The target is a HEAT repeat domain-containing protein from Burkholderiales, or possibly one domain of it. The binding site spans several helices, nearby loops and the C-terminal tail.

Target sequence: MTRMDEPKDVAELCAELDDSPTDETRLPLLIELLNLDGHERHEDIVFDLGLLGNPAAIPAIARAVTACFPYMDRWGNRHEFQRKCAYALARIGTPESRAVLEYLARHEDIYLRKCGEEGLSHWPLPFIKR

The binder is a 117-residue nanobody, numbered sequentially rather than by an antibody scheme.

Starting sequence: EVQLVESGGGLVQPGGSLRLSCVGSGRLGSSDVVGWYRQAPGQEPEFLARIGSGSRALYADSVKGRFTISRDLAKSTVYLQMDYLKPEDTAVYYCNAILYDSFGEAWGQGTQVTVSS

The two are predicted to dock like this:
């Protein structure tokens, strides 16, 4: 099946992600999907971004951690997603990811503050080393 | 807390195969991610493969087509099937679990794989 040269919709991006065999091809899809509505994979995506550990994901995670995705209110997993964003930042483990965690730890929202504090207490959480 | 134990390493000739196992002492759930890494003396650790939610597997380019990761959730066990082994695959192989609902991670102590004639 031949795809058009136009931006793909969310369902096509999800399918492309599932078919992607390498970190190189997965990373940009994960970053793009993290801030898109129309799917329910945000926790899985941000968990994967932490596993990949690439600092290119940091701006997307920083935006997504305060974003509203309506299904999360229905499922009650908004705070778990926020916590997983902090996990991912701690696993990326760069000065830039730490700066986002510090911003969260000073946030007026009590749950974002707790996520930032927890992330800082584990930073850096290197995926490859203990 | 989960502890991981690798097994299945050993000495094998080039072109041969090995199957590594990683067994968790606690339950590893379907959303937990288990991966395999290796480290040769004097080199940085190298990611090889991981298996996560939906049994989705991801492979490093260096082993794609030769290594296959799989898991048995009932046994809390993850496998790495390694085919067409080369001398450059010689290393200590580690499994790692990244727990979906916590900051915790677990590492095994490693199993030696040696590929030589």
């Amino acid at each position: 099946m031949t795809r058009m040269d136009e931006p793909k919709d969310v369902a096509e991006l999800c399918a492309e992600l599932d078919d992607s065999p390498t970190d190189e091809t997965r990373l940009p899809l994960l970053i793009e999907l993290l801030n898109l509505d129309g799917h329910e994979r945000h926790e899985d995506i941000v968990f994967d971004l932490g596993l990949l550990g690439n600092p290119a994901a940091i701006p997307a995670i920083a935006r997504a951690v305060t974003a509203c995705f309506p299904y999360m209110d229905r499922w009650g997993n908004r705070h778990e997603f926020q916590r997983k964003c902090a996990y991912a930042l701690a696993r990326i483990g760069t000065p830039e990811s730490r700066a986002v965690l510090e911003y969260l730890a000073r946030h007026e929202d009590i749950y974002l503050r707790k996520c930032g504090e927890e992330g800082l207490s584990h930073w850096p959480l290197p995926f490859i080393k203990r | 807390e989960v502890q991981l134990v690798e097994s299945g390493g050993g000495l094998v000739q080039p072109g041969g195969s090995l199957r590594l196992s990683c067994v968790g002492s606690g339950r590893l759930g379907s959303s937990d991610v288990v991966g395999w890494y290796r480290q040769a003396p004097g080199q940085e650790p190298e990611f090889l493969a991981r298996i996560g939610s939906g049994s989705r597997a991801l492979y490093a380019d260096s082993v794609k087509g030769r290594f296959t990761i799989s898991r048995d959730l009932a046994k809390s066990t993850v496998y790495l099937q390694m085919d067409y082994l080369k001398p450059e695959d010689t290393a200590v192989y580690y499994c790692n679990a990244i727990l979906y609902d916590s900051f915790g991670e677990a590492w095994g102590q490693g199993t030696q794989v040696t590929v030589s004639s």

All structures and binding changes here are computed, not measured. Each variant is built on and compared with the reference, meaning the best design so far. Swaps are always in the binder, and the partners they touch are the target's.

The first variant combines Ser31→Lys in CDR1 with Gly54→Arg in CDR2. Ser31 only grazes the target's Phe47, and Gly54 has no steady partner. With both in place, the binder is predicted to outbind the starting design and becomes the reference. Lys31 forms a salt bridge with Asp44, and Arg54 forms one with Asp18, despite lying near Arg41. Pairing with these acids probably helps, though neither swap is tested alone.

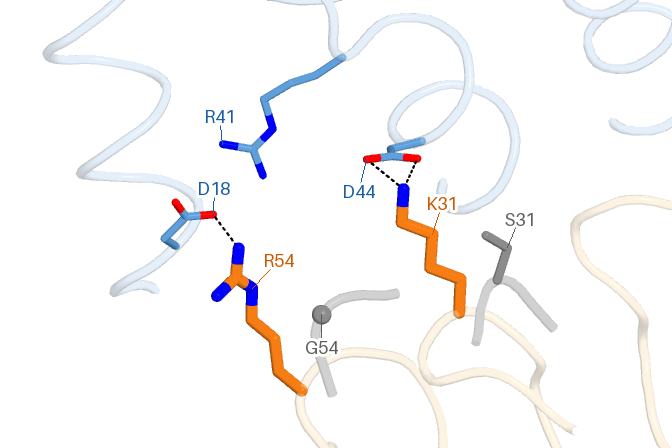
Ser31→Lys and Gly54→Arg near Asp18, Arg41 and Asp44, with old side chains gray, new ones orange and target residues blue. Each close-up shows one of several predicted models, with close polar atoms joined by dashes; a bond that most other predictions lack is treated as absent in the text.

Next come Ile98→Val, Tyr100→Arg and Glu105→Val in CDR3. Ile98 rests on the target's Phe47 and Leu51, and Glu105 skims Arg91 and Pro126. Tyr100 packs against Glu43, Asp44, Phe47 and Lys84, hydrogen-bonding to Asp44 and Lys84. Introducing the three lowers predicted affinity. Val98 keeps both partners and Val105 does little. Arg100 bridges to Asp44, but loses the tyrosine's hydrogen bonds and puts positive charge beside Lys84, a likely cost.

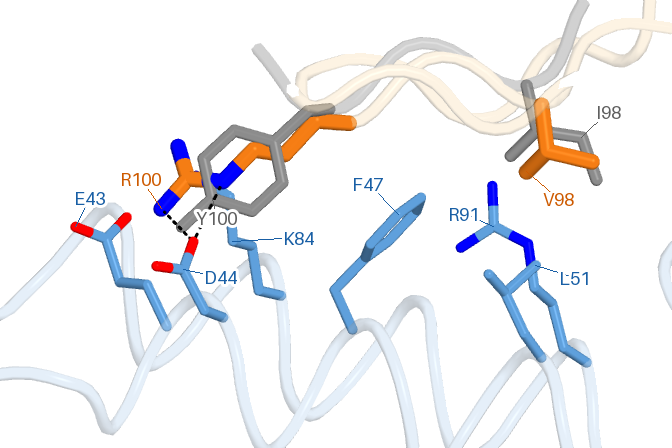
Tyr100→Arg and Ile98→Val with Asp44, Phe47, Leu51 and Lys84.

Val33→Met changes a CDR1 residue seated on the target's Phe47 and Leu51. The predicted outcome is a loss of affinity. Met33 touches only Leu51, suggesting that compact, branched valine fits this hydrophobic patch better than a long, flexible chain.

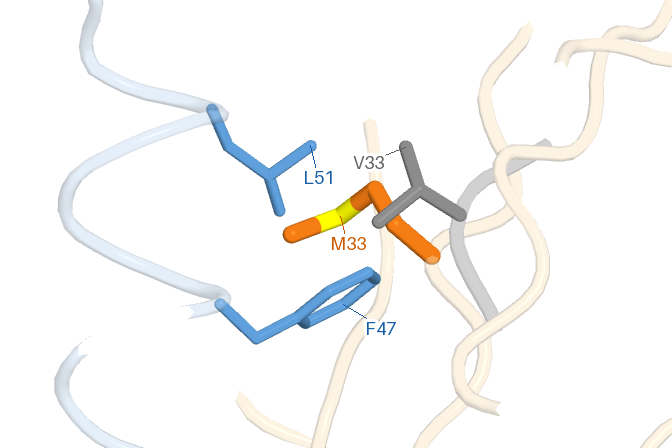
Val33→Met beside the target's Phe47 and Leu51.

Another variant combines Ile98→Thr, Tyr100→Arg and Phe103→Tyr. Besides the two positions already described, it alters a ring lying against Arg83, Lys84 and Tyr87. By the model, it binds far worse. No reliable pose emerges, so there are no new contacts to read, although making three packing residues more polar at once could be responsible.

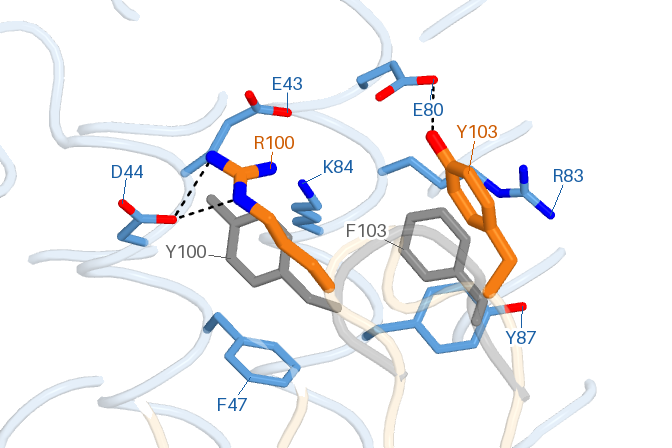
Phe103→Tyr and Tyr100→Arg near Asp44, Phe47, Arg83, Lys84 and Tyr87.

Arg56→Gln replaces a CDR2 residue that hydrogen-bonds to the backbone of Ser20 while sitting near the like-charged Arg26. With glutamine there, the binder is predicted to underperform the reference. Gln56 finds no lasting partner, and Tyr100 loses part of its hold on Asp44. Arginine's contact seems worth more than relief from the repulsion.

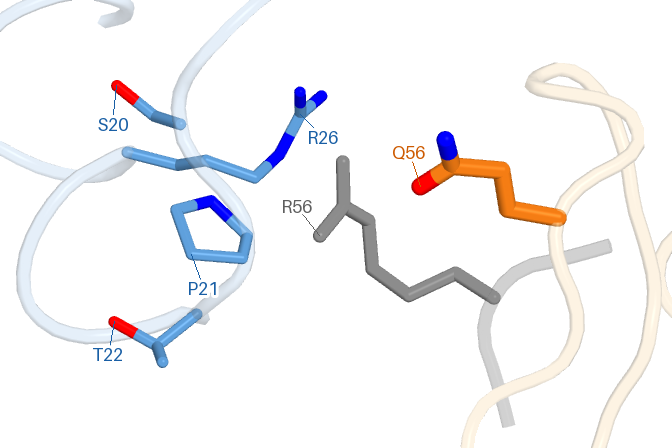
Arg56→Gln near Ser20, Pro21, Thr22 and Arg26.

Leu28→Ile in CDR1 and Ser53→Arg in CDR2 change two residues without steady target contacts. Introducing them raises predicted affinity, and this variant becomes the reference. Ile28 stays out of the interface, while Arg53, though near Arg26, packs against Asp44 and forms salt bridges with Asp44 and Asp48. Reaching that acidic pair is the likeliest explanation.

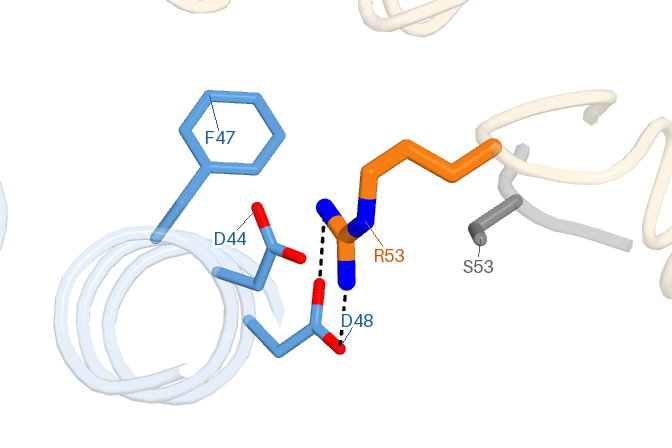
Ser53→Arg with the target's Asp44, Phe47 and Asp48.

Arg53→Ser, Arg54→Lys and Ser102→Thr come next. The arginines hold Asp44, Asp48 and Asp18 between them, while Ser102 in CDR3 brushes Tyr87. The prediction is weaker binding. Lys54 preserves the Asp18 salt bridge, though not the packing, and Ser53 and Thr102 make no steady contact. The lost bridges at 53 are the main suspect.

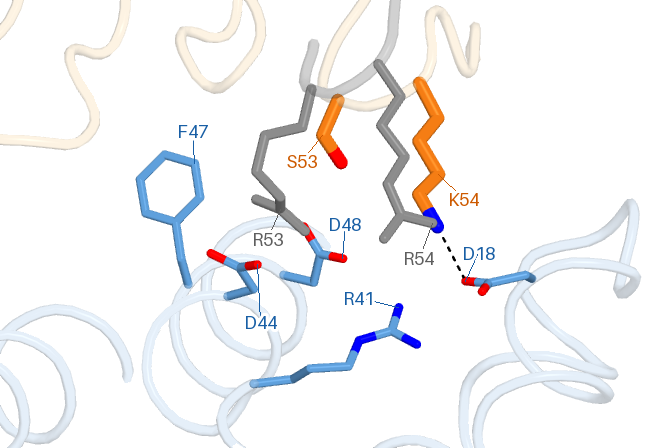
Arg53→Ser and Arg54→Lys near Asp18, Arg41, Asp44 and Asp48.

Leu58→Tyr is paired with Asp101→Arg. Leu58 in CDR2 hardly reaches Asp23 and Arg130, while Asp101 in CDR3 bridges to Lys84 near Glu80. This binder is expected to bind less well. Tyr58 only grazes Asp23, and Arg101 only grazes Glu80, so the charge reversal apparently gives up a salt bridge without earning another.

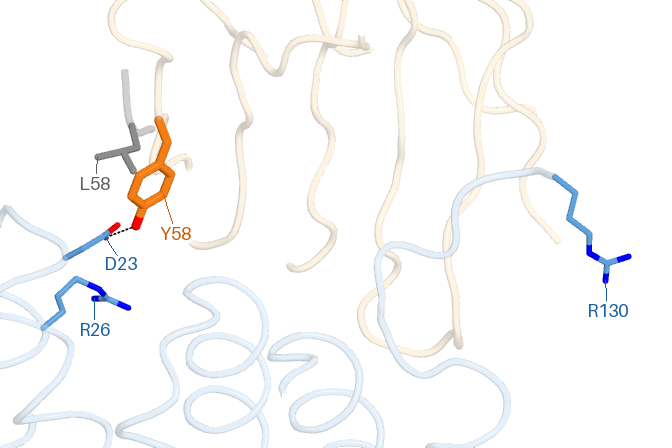
Leu58→Tyr near Asp23, Arg26 and Arg130.

Arg56→Pro, Ile98→Leu and Asp101→Ser alter residues that touch, respectively, Arg26, the Phe47 and Leu51 patch, and Lys84. With these in place, the binder is predicted to fall far short of the reference. The model cannot place it with confidence. Proline may constrain CDR2 and serine cannot form a salt bridge, but the effects can't be separated.

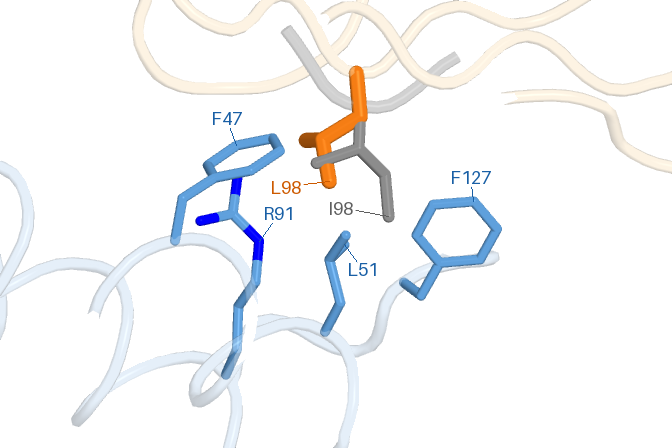
Ile98→Leu near the target's Phe47, Leu51, Arg91 and Phe127.

Arg53→Gly and Leu99→Phe change the partner of Asp44 and Asp48 and a CDR3 residue just skimming the target's Phe47. Introducing them lowers computed affinity. Phe99 is as peripheral as the leucine, Gly53 has no steady contact, and Arg56 comes off Arg26. Again, losing the salt bridges at 53 probably matters most.

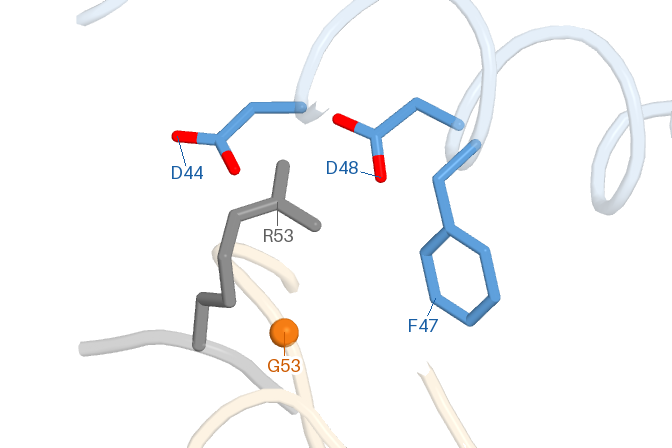
Arg53→Gly beside the target's Asp44, Phe47 and Asp48.

Arg54→Tyr, Leu58→Tyr and Tyr100→Arg replace the Asp18 partner, a marginal leucine and the ring against Glu43, Asp44, Phe47 and Lys84. The predicted outcome is a large loss of affinity. There is no trustworthy pose to interpret, though Arg100 is shared with two earlier losing variants.

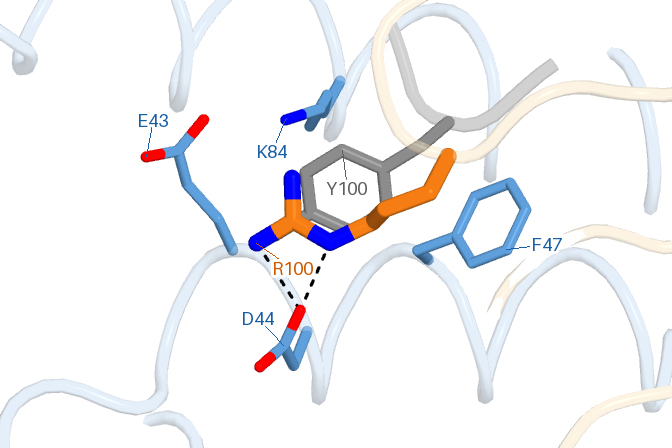
Tyr100→Arg among the target's Glu43, Asp44, Phe47 and Lys84.

Arg56→Tyr comes with Asn96→Lys in CDR3. Arg56 leans on Arg26, and Asn96 has no regular partner. The modelled binder plausibly binds worse. Tyr56 packs against Arg26 and hydrogen-bonds to the Pro21 backbone, Lys96 reaches Phe127, and Tyr100 slips off Glu43. These mostly reasonable contacts don't explain the loss.

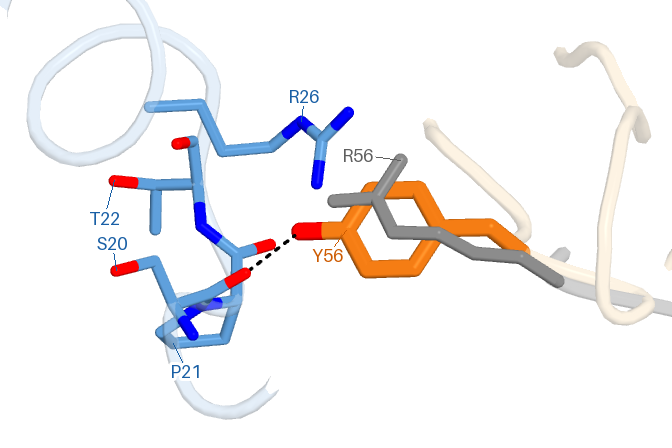
Arg56→Tyr near Ser20, Pro21, Thr22 and Arg26.

Tyr100→Lys is tried alone, replacing the residue that hydrogen-bonds to both the side chain and backbone of Asp44. With this swap, the binder is predicted to trail the reference by a wide margin. No dependable pose remains. This isolates position 100, and suggests that a positive charge cannot replace a ring that packs broadly while placing a hydroxyl.

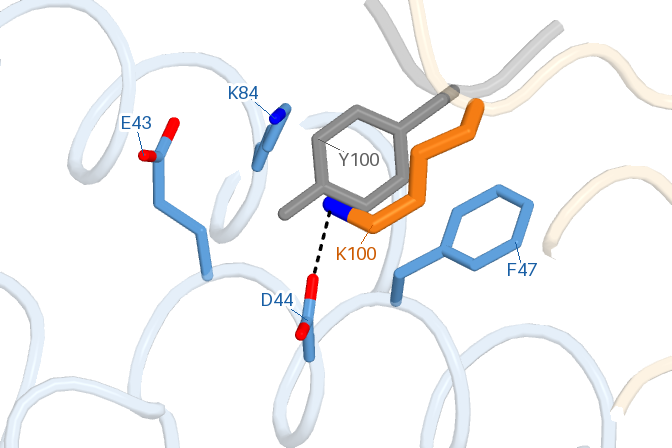
Tyr100→Lys among the target's Glu43, Asp44, Phe47 and Lys84.

The next variant combines Arg54→Gly, Leu99→Phe and Tyr100→Lys, changing the Asp18 partner, the leucine skimming the target's Phe47 and that same tyrosine. Introducing them sharply lowers predicted affinity. The binder shifts, Gly54 loses Asp18, and Phe99 stays marginal. Lys100 bridges to Asp44 and touches Phe47, but Arg53 lets go of Asp44. Losing the tyrosine could account for much of this.

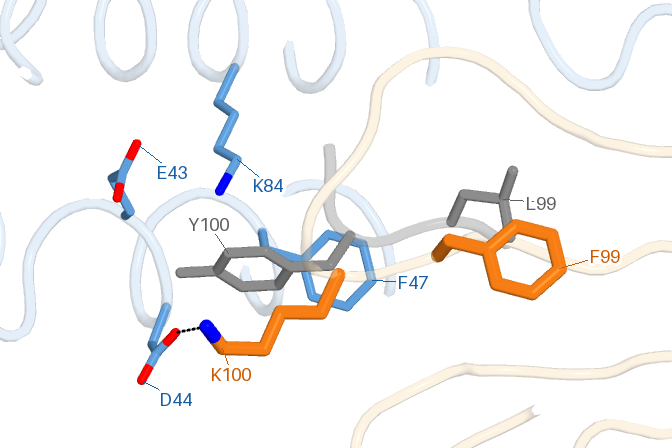
Tyr100→Lys and Leu99→Phe near the target's Glu43, Asp44, Phe47 and Lys84.

Ser55→Asp in CDR2 joins Ile98→Met and Leu99→Phe. Ser55 has no steady partner, Ile98 sits on the target's Phe47 and Leu51, and Leu99 is peripheral. The prediction is a gain of affinity, making this the reference. Asp55 and Phe99 add no clear contacts, whereas Met98 packs against Leu51 and Arg91. Methionine's reach may help, but no variant isolates it.

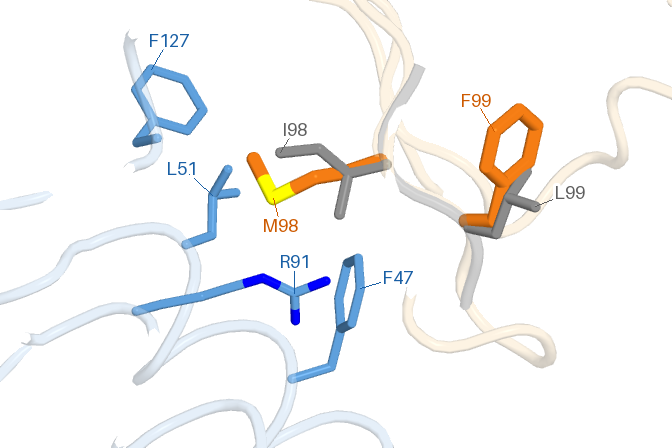
Ile98→Met and Leu99→Phe near the target's Phe47, Leu51, Arg91 and Phe127.

Glu105→Asp shortens a CDR3 side chain that now lies against Lys129. The binder is expected to bind better, and the swap is kept. Asp105 forms salt bridges with Arg91 and Arg130. Since the charge is unchanged, the shorter chain probably positions the carboxylate better between them.

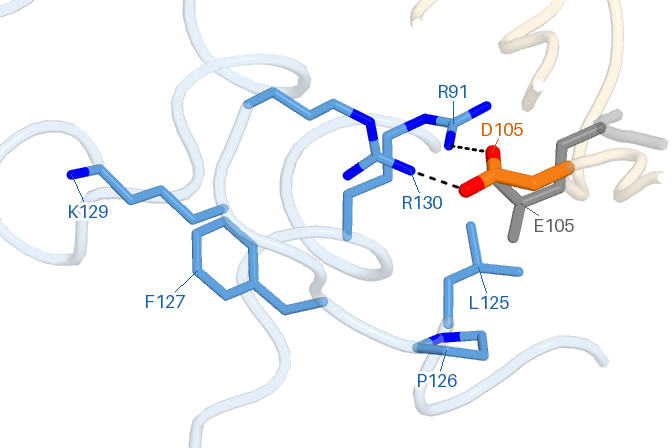
Glu105→Asp near Arg91, Lys129 and Arg130.

That variant is the best overall, with a confidently modelled interface and far better predicted binding than the start. It carries Leu28→Ile, Ser31→Lys, Ser53→Arg, Gly54→Arg, Ser55→Asp, Ile98→Met, Leu99→Phe and Glu105→Asp.

Final sequence: EVQLVESGGGLVQPGGSLRLSCVGSGRIGSKDVVGWYRQAPGQEPEFLARIGRRDRALYADSVKGRFTISRDLAKSTVYLQMDYLKPEDTAVYYCNAMFYDSFGDAWGQGTQVTVSS

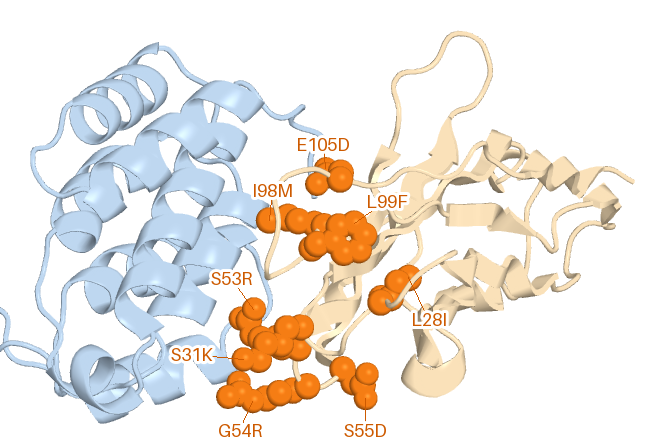
The final complex, with the target pale blue, the binder pale orange and side chains that differ from the start as orange spheres.

So what do the predictions favor against this target? At the center, they favor hydrophobic packing on its Phe47 and Leu51, from a compact valine at binder position 33 and methionine at 98, which touches both in the final model. Beside these belongs tyrosine at 100, hydrogen-bonded to Asp44. The binder's Phe103 covers Tyr87, while its framework residues Tyr37, Phe47 and Trp107 meet the tail, though those three are never varied.

Around that core, the predictions favor locally matched charges: arginine at 53 for Asp44 and Asp48, aspartate at 101 for Lys84, and aspartate at 105 for Arg91 and Arg130. Arginine at 56 suits the backbone around Ser20. Lys31 and Arg54 are less certain, since their early salt bridges are absent from the final model.

The swaps to avoid, by these predictions, are methionine at 33, glutamine at 56, anything that strips the bridges from 53 or 101, and above all lysine or arginine in place of Tyr100.